Nanobody design against an unannotated Actinomycetes protein

The target is an unannotated protein from an Actinomycetes bacterium, possibly a single domain of it: MEPLRWALMEASSLNIHQVSFTSSLANTAIDAAERELHVRYGPFAELPGLEASTFEPPTGVFLVATNSLGVVGGVGVRGITPHIGEVKRLWVHDEARRQGVASSLMSAVEEASCDLGFSMLVLETGPLQPEAVSLYHSLGFDQVDELPVSVSTHHEAIRFTKQIRA

The starting nanobody, numbered sequentially along its chain: QVQLVESGGGSAQPGGSLRLSCAVSGSISDIVAMGWFRQAPGKQRELVARIKSRSGTINYADSVKGRFTISRDNGWNTVYLQSNSLKPEDSAVYYCNVMELGSHIPDFYDYWGQGTQVTVSS

All structures and effects here are computed rather than measured, each effect coming from a comparison of predicted interfaces.

Step 1. Y109F alters a CDR3 tyrosine that lies against the target's Thr125, Gly126, His154 and Ala157 and hydrogen-bonds to the backbone of the first two. The replacement is expected to help, and the variant becomes the template for further changes. Phenylalanine loses the hydrogen bonds but keeps that packing, so the ring appears to be what matters. The contacts don't explain why shedding the hydroxyl is a gain.

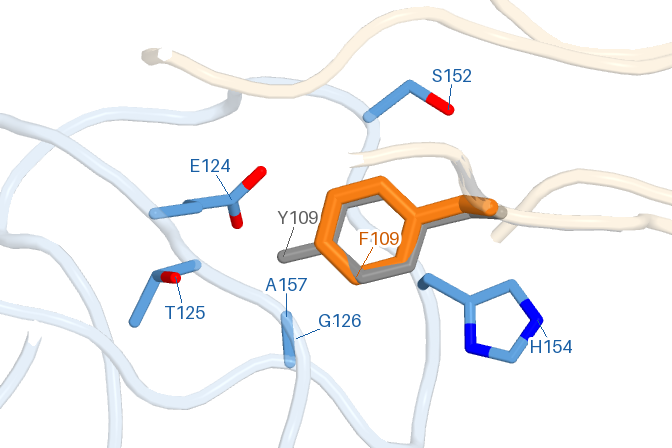
Y109F near target Thr125, Gly126 and His154, with the old side chain gray, the new one orange and target residues blue. Here and below, any dashes link polar atoms that lie close in one sampled model; the discussion ignores those that don't recur across predictions.

Step 2. In R50K/R54G/Y111I, CDR2's Arg50 starts against target Phe44, and CDR3's Tyr111 against His154. Arg54, also in CDR2, forms salt bridges with target Glu34 and Glu46 and rests on Pro48 and Gly49. The combination is expected to hurt badly. No reliable binding mode emerges; losing the salt bridges is a plausible cause, though any of the three replacements could contribute.

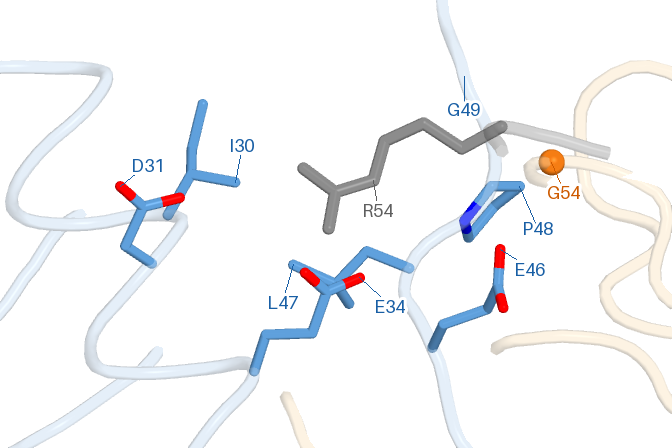
R54G with target Glu34, Glu46, Pro48 and Gly49.

Step 3. R54Y changes only the arginine that pairs with target Glu34 and Glu46. This too is expected to hurt severely, leaving the nanobody's placement uncertain. Tyrosine offers bulk but no charge, which suggests that this acidic patch needs a positive partner.

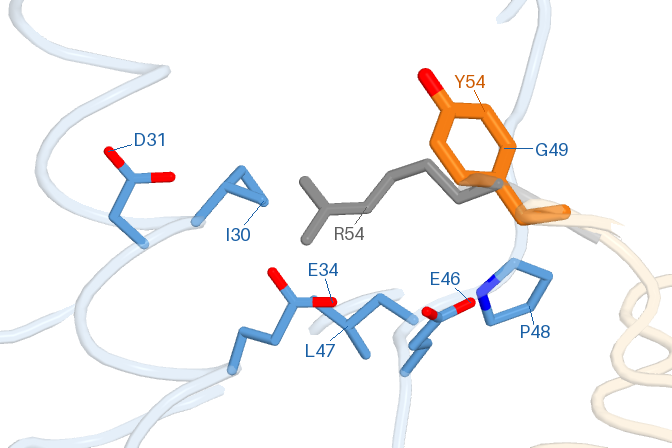
R54Y among target Glu34, Glu46 and Pro48.

Step 4. S27K/L101E replaces a CDR1 serine that grazes target Ser152, and a CDR3 leucine that packs against Pro48 and Arg89 while its backbone bonds to Lys88. The pair is expected to help and is carried forward. Glu101 keeps the leucine's contacts and adds salt bridges to Lys88 and Arg89, while Lys27 finds no stable partner at this stage. The binder's Asp30 also gains a bridge to target Arg78, though it comes near Glu86. Better charge matching is the likely benefit, but neither replacement is tested alone.

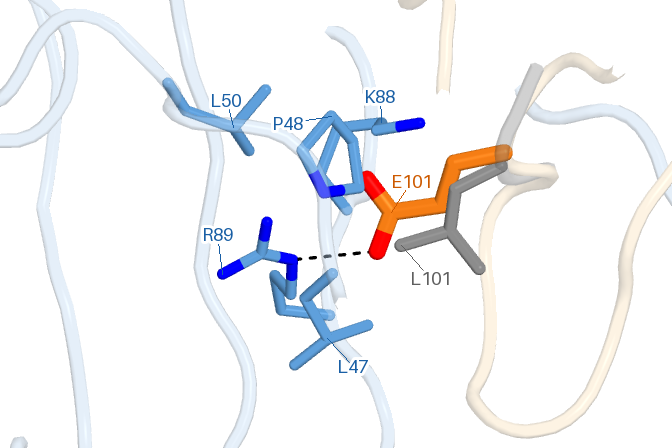
L101E beside target Pro48, Lys88 and Arg89.

Step 5. H104M/F108W falls within CDR3. His104 touches target Leu90, Gln129 and Ala132, with a hydrogen bond to Gln129, and Phe108 leans on the helix bearing Leu37 and Tyr41. Together they are expected to hurt greatly. The complex can no longer be modelled with confidence, so a lost polar contact and an oversized ring both remain possible explanations.

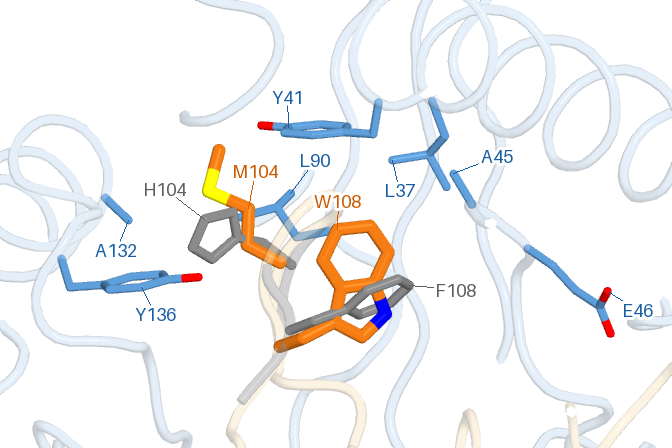
H104M and F108W with target Leu37, Tyr41, Leu90 and Ala132.

Step 6. H104E/P106G/D107V changes the same histidine and two CDR3 neighbors. Pro106 lies on target Leu37, Arg40 and Tyr41, and Asp107 touches Thr125 and Gln129 and hydrogen-bonds to Thr125 and the Gly126 backbone. The set is expected to help a great deal and becomes the template. Glu104 packs on target Leu90 and Tyr136 and hydrogen-bonds to Thr125 and Tyr136. Val107 keeps the aspartate's packing, while Gly106 only brushes the helix. Glycine may let the loop settle around the new hydrogen bonds, but the credit cannot be divided.

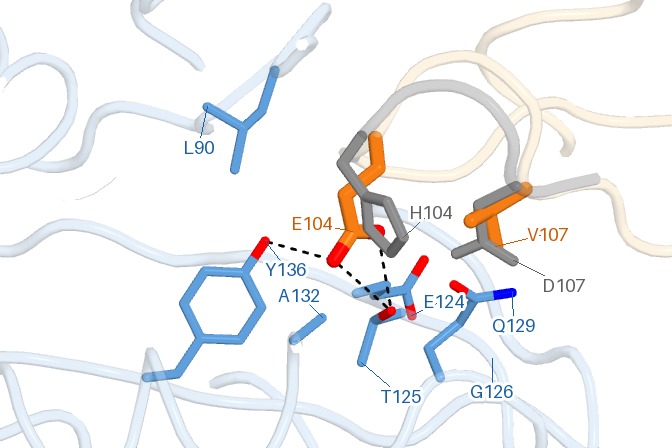
H104E and D107V with target Leu90, Thr125, Gln129 and Tyr136.

Step 7. D30E/S53N/Y111D spans all three CDRs. Asp30 bridges target Arg78 and Lys88 and touches Leu50, Ser53 skims Pro48 and Gly49, and Tyr111 packs on His154 and hydrogen-bonds to its backbone and to Ser152. These replacements are expected to hurt substantially. Glu30 holds only Arg78, Asn53 and Asp111 make glancing contacts, and the binder's Glu101 loses its bridge to Lys88. The damage probably reflects losses at both the basic patch and the His154 loop.

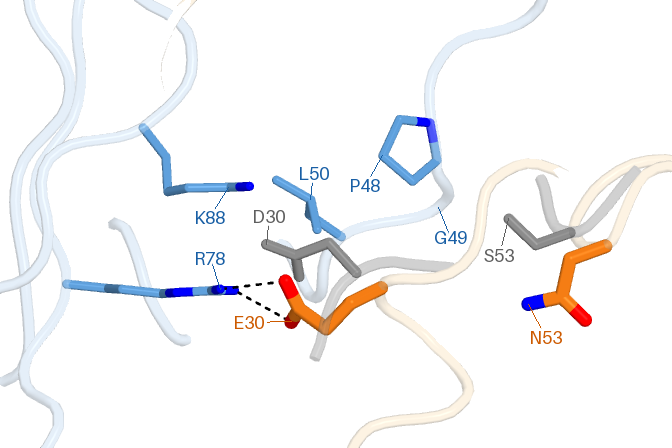
D30E and S53N near target Pro48, Gly49, Arg78 and Lys88.

Step 8. E101K reverses the charge of the CDR3 glutamate paired with target Lys88 and Arg89. It is expected to hurt heavily, and no convincing complex is predicted. A lysine facing two basic residues presumably turns attraction into repulsion.

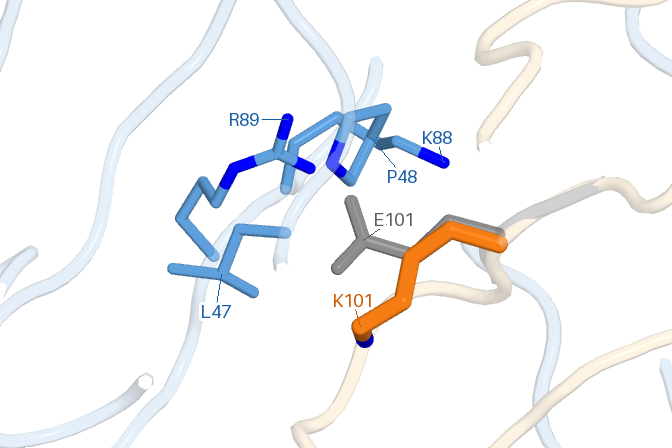
E101K next to target Lys88 and Arg89.

Step 9. S29A trims a CDR1 serine in faint contact with target Arg78 and Val151. It is expected to make little difference, and the template stays. Alanine makes the same light contacts, so the hydroxyl seems dispensable.

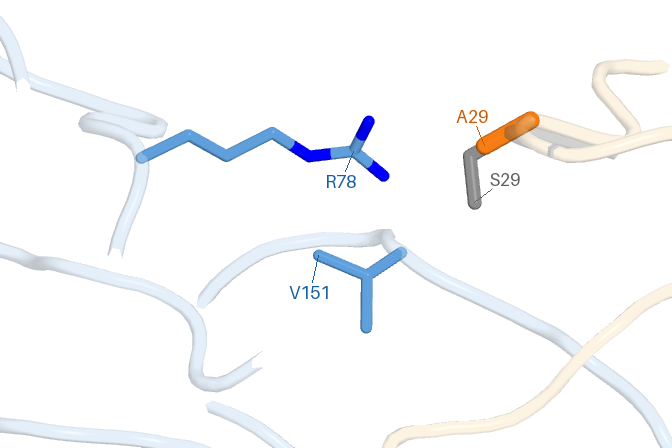
S29A with target Arg78 and Val151.

Step 10. K52Y/E104D involves CDR2's Lys52, which lies along target Phe44 and Glu46 and bonds to the Phe44 backbone, and the CDR3 glutamate that contacts Leu90, Thr125 and Tyr136. The pair is expected to hurt. Tyr52 reproduces the lysine's contacts, and Asp104 keeps both hydrogen bonds but no longer reaches Leu90. The shorter acid may fill its site less well, although losing a positive charge near Glu46 could also matter.

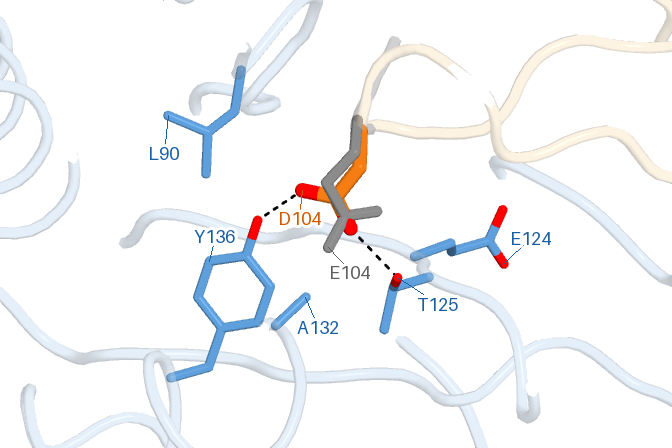
E104D among target Leu90, Thr125 and Tyr136.

Step 11. V107P replaces the CDR3 valine resting on target Thr125 and Gln129. This single change is expected to hurt a lot. Proline retains only the Gln129 contact, and its ring may also restrict the backbone in a way this loop cannot accommodate.

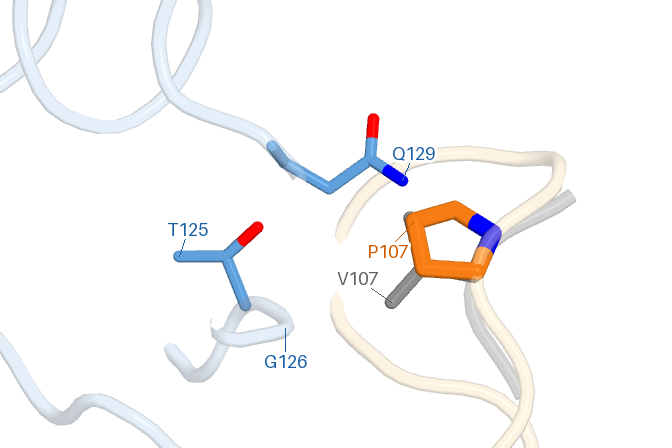
V107P beside target Thr125 and Gln129.

Step 12. E104T/I105V shortens two adjacent CDR3 side chains. Glu104 bonds to target Thr125 and Tyr136, while Ile105 nestles among Ala33, Leu37, Leu47, Arg89 and Trp91 and pairs its backbone with Leu90. The replacements are expected to hurt. Thr104 keeps just the Tyr136 hydrogen bond, and Val105 stays in the pocket, now touching Leu90 but missing Ala33. Both sites seem to favor the longer reach, though the two effects are not separated.

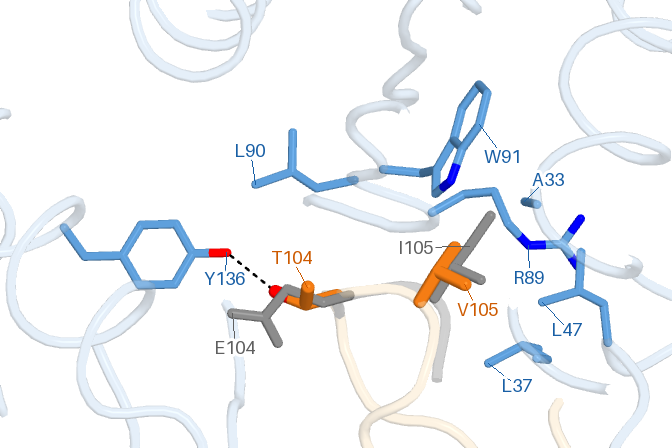
E104T and I105V with target Ala33, Leu37, Leu90, Trp91 and Tyr136.

Step 13. S53D puts an acid in place of the CDR2 serine that skims target Pro48 and Gly49. It is expected neither to help nor to hurt, and is not kept. Asp53 only grazes Glu46 and Gly49, probably too loosely for its charge to count.

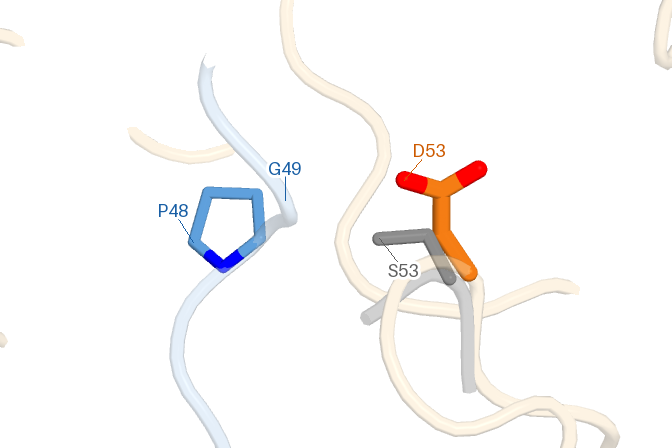
S53D near target Pro48 and Gly49.

Step 14. D30I/G102Y replaces the CDR1 aspartate bridging target Arg78 and Lys88, and a CDR3 glycine whose backbone bonds to Lys88. The two are expected to hurt severely, and the prediction settles on no dependable arrangement. Isoleucine cannot form salt bridges, and tyrosine may crowd a close backbone approach; either could be responsible.

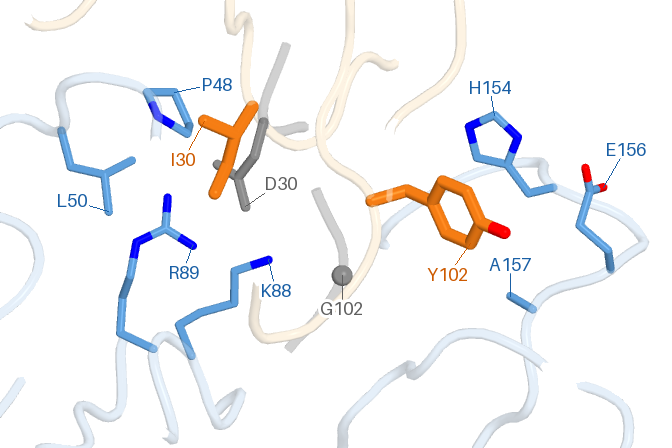
D30I and G102Y with target Leu50, Lys88, Arg89 and His154.

Step 15. E101L/E104F exchanges two CDR3 acids for hydrophobic residues. The first pairs with target Lys88 and Arg89, the second with Thr125 and Tyr136. This is expected to hurt by a wide margin. Leu101 keeps its Pro48 packing and backbone bond without the salt bridges, Phe104 touches only Leu90, and the binder's Asp30 shifts from Arg78 to Arg89. Nonpolar contact apparently cannot make up for the lost polar interactions.

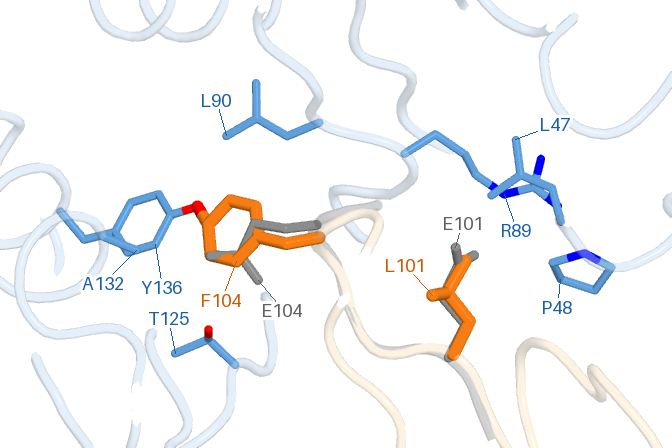
E101L and E104F with target Pro48, Arg89, Leu90 and Tyr136.

Step 16. R54K/S55N/E104D makes three conservative replacements. In this template, CDR2's Arg54 bridges target Glu34 and packs on Glu46, Pro48 and Gly49, Ser55 hydrogen-bonds to Glu46, and CDR3's Glu104 contacts Leu90, Thr125 and Tyr136. The set is expected to hurt. Lys54 preserves the salt bridge but packs only on Gly49, Asn55 has no lasting contact, and Asp104 again loses Leu90. Keeping the charges seems insufficient when the fit loosens.

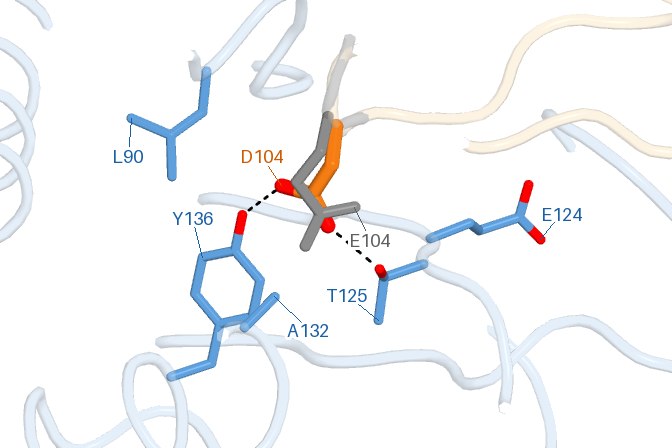
E104D with target Leu90, Thr125, Ala132 and Tyr136.

The best design is the template from step 6, carrying S27K/L101E/H104E/P106G/D107V/Y109F. It is predicted to be far better than the start, with moderate confidence in its interface: QVQLVESGGGSAQPGGSLRLSCAVSGKISDIVAMGWFRQAPGKQRELVARIKSRSGTINYADSVKGRFTISRDNGWNTVYLQSNSLKPEDSAVYYCNVMEEGSEIGVFFDYWGQGTQVTVSS

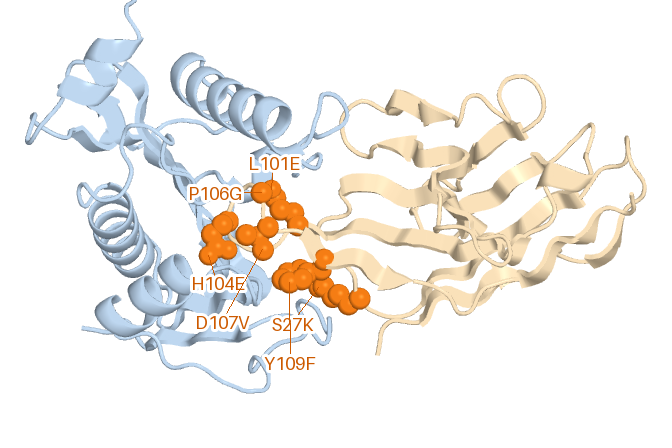
The final complex, with the target pale blue, the binder pale orange and side chains that differ from the start as orange spheres.

The predictions favor a binder whose CDR3 carries the interface, with its Ser103 and Ile105 pairing backbone to backbone with the target around Leu90. They favor glutamate at binder position 101, facing target Lys88 and Arg89, and arginine at 54, facing Glu34. Phenylalanine suits 109, against Thr125 and His154, and valine does better than proline at 107.

Other preferences rest on combined replacements and are less certain. In the binder, these are glutamate at 104 to reach Leu90 and bond to Thr125 and Tyr136, isoleucine at 105 for the hydrophobic pocket, glycine at 102 and 106, aspartate at 30 for Arg78 and Lys88, serine at 55 for Glu46, and tyrosine at 111 for the His154 loop. Positions 29 and 53 tolerate the small changes tried alone there. The predictions argue against a positive charge at 101, an uncharged residue at 54 and proline at 107, and more tentatively against shorter or nonpolar side chains at 104.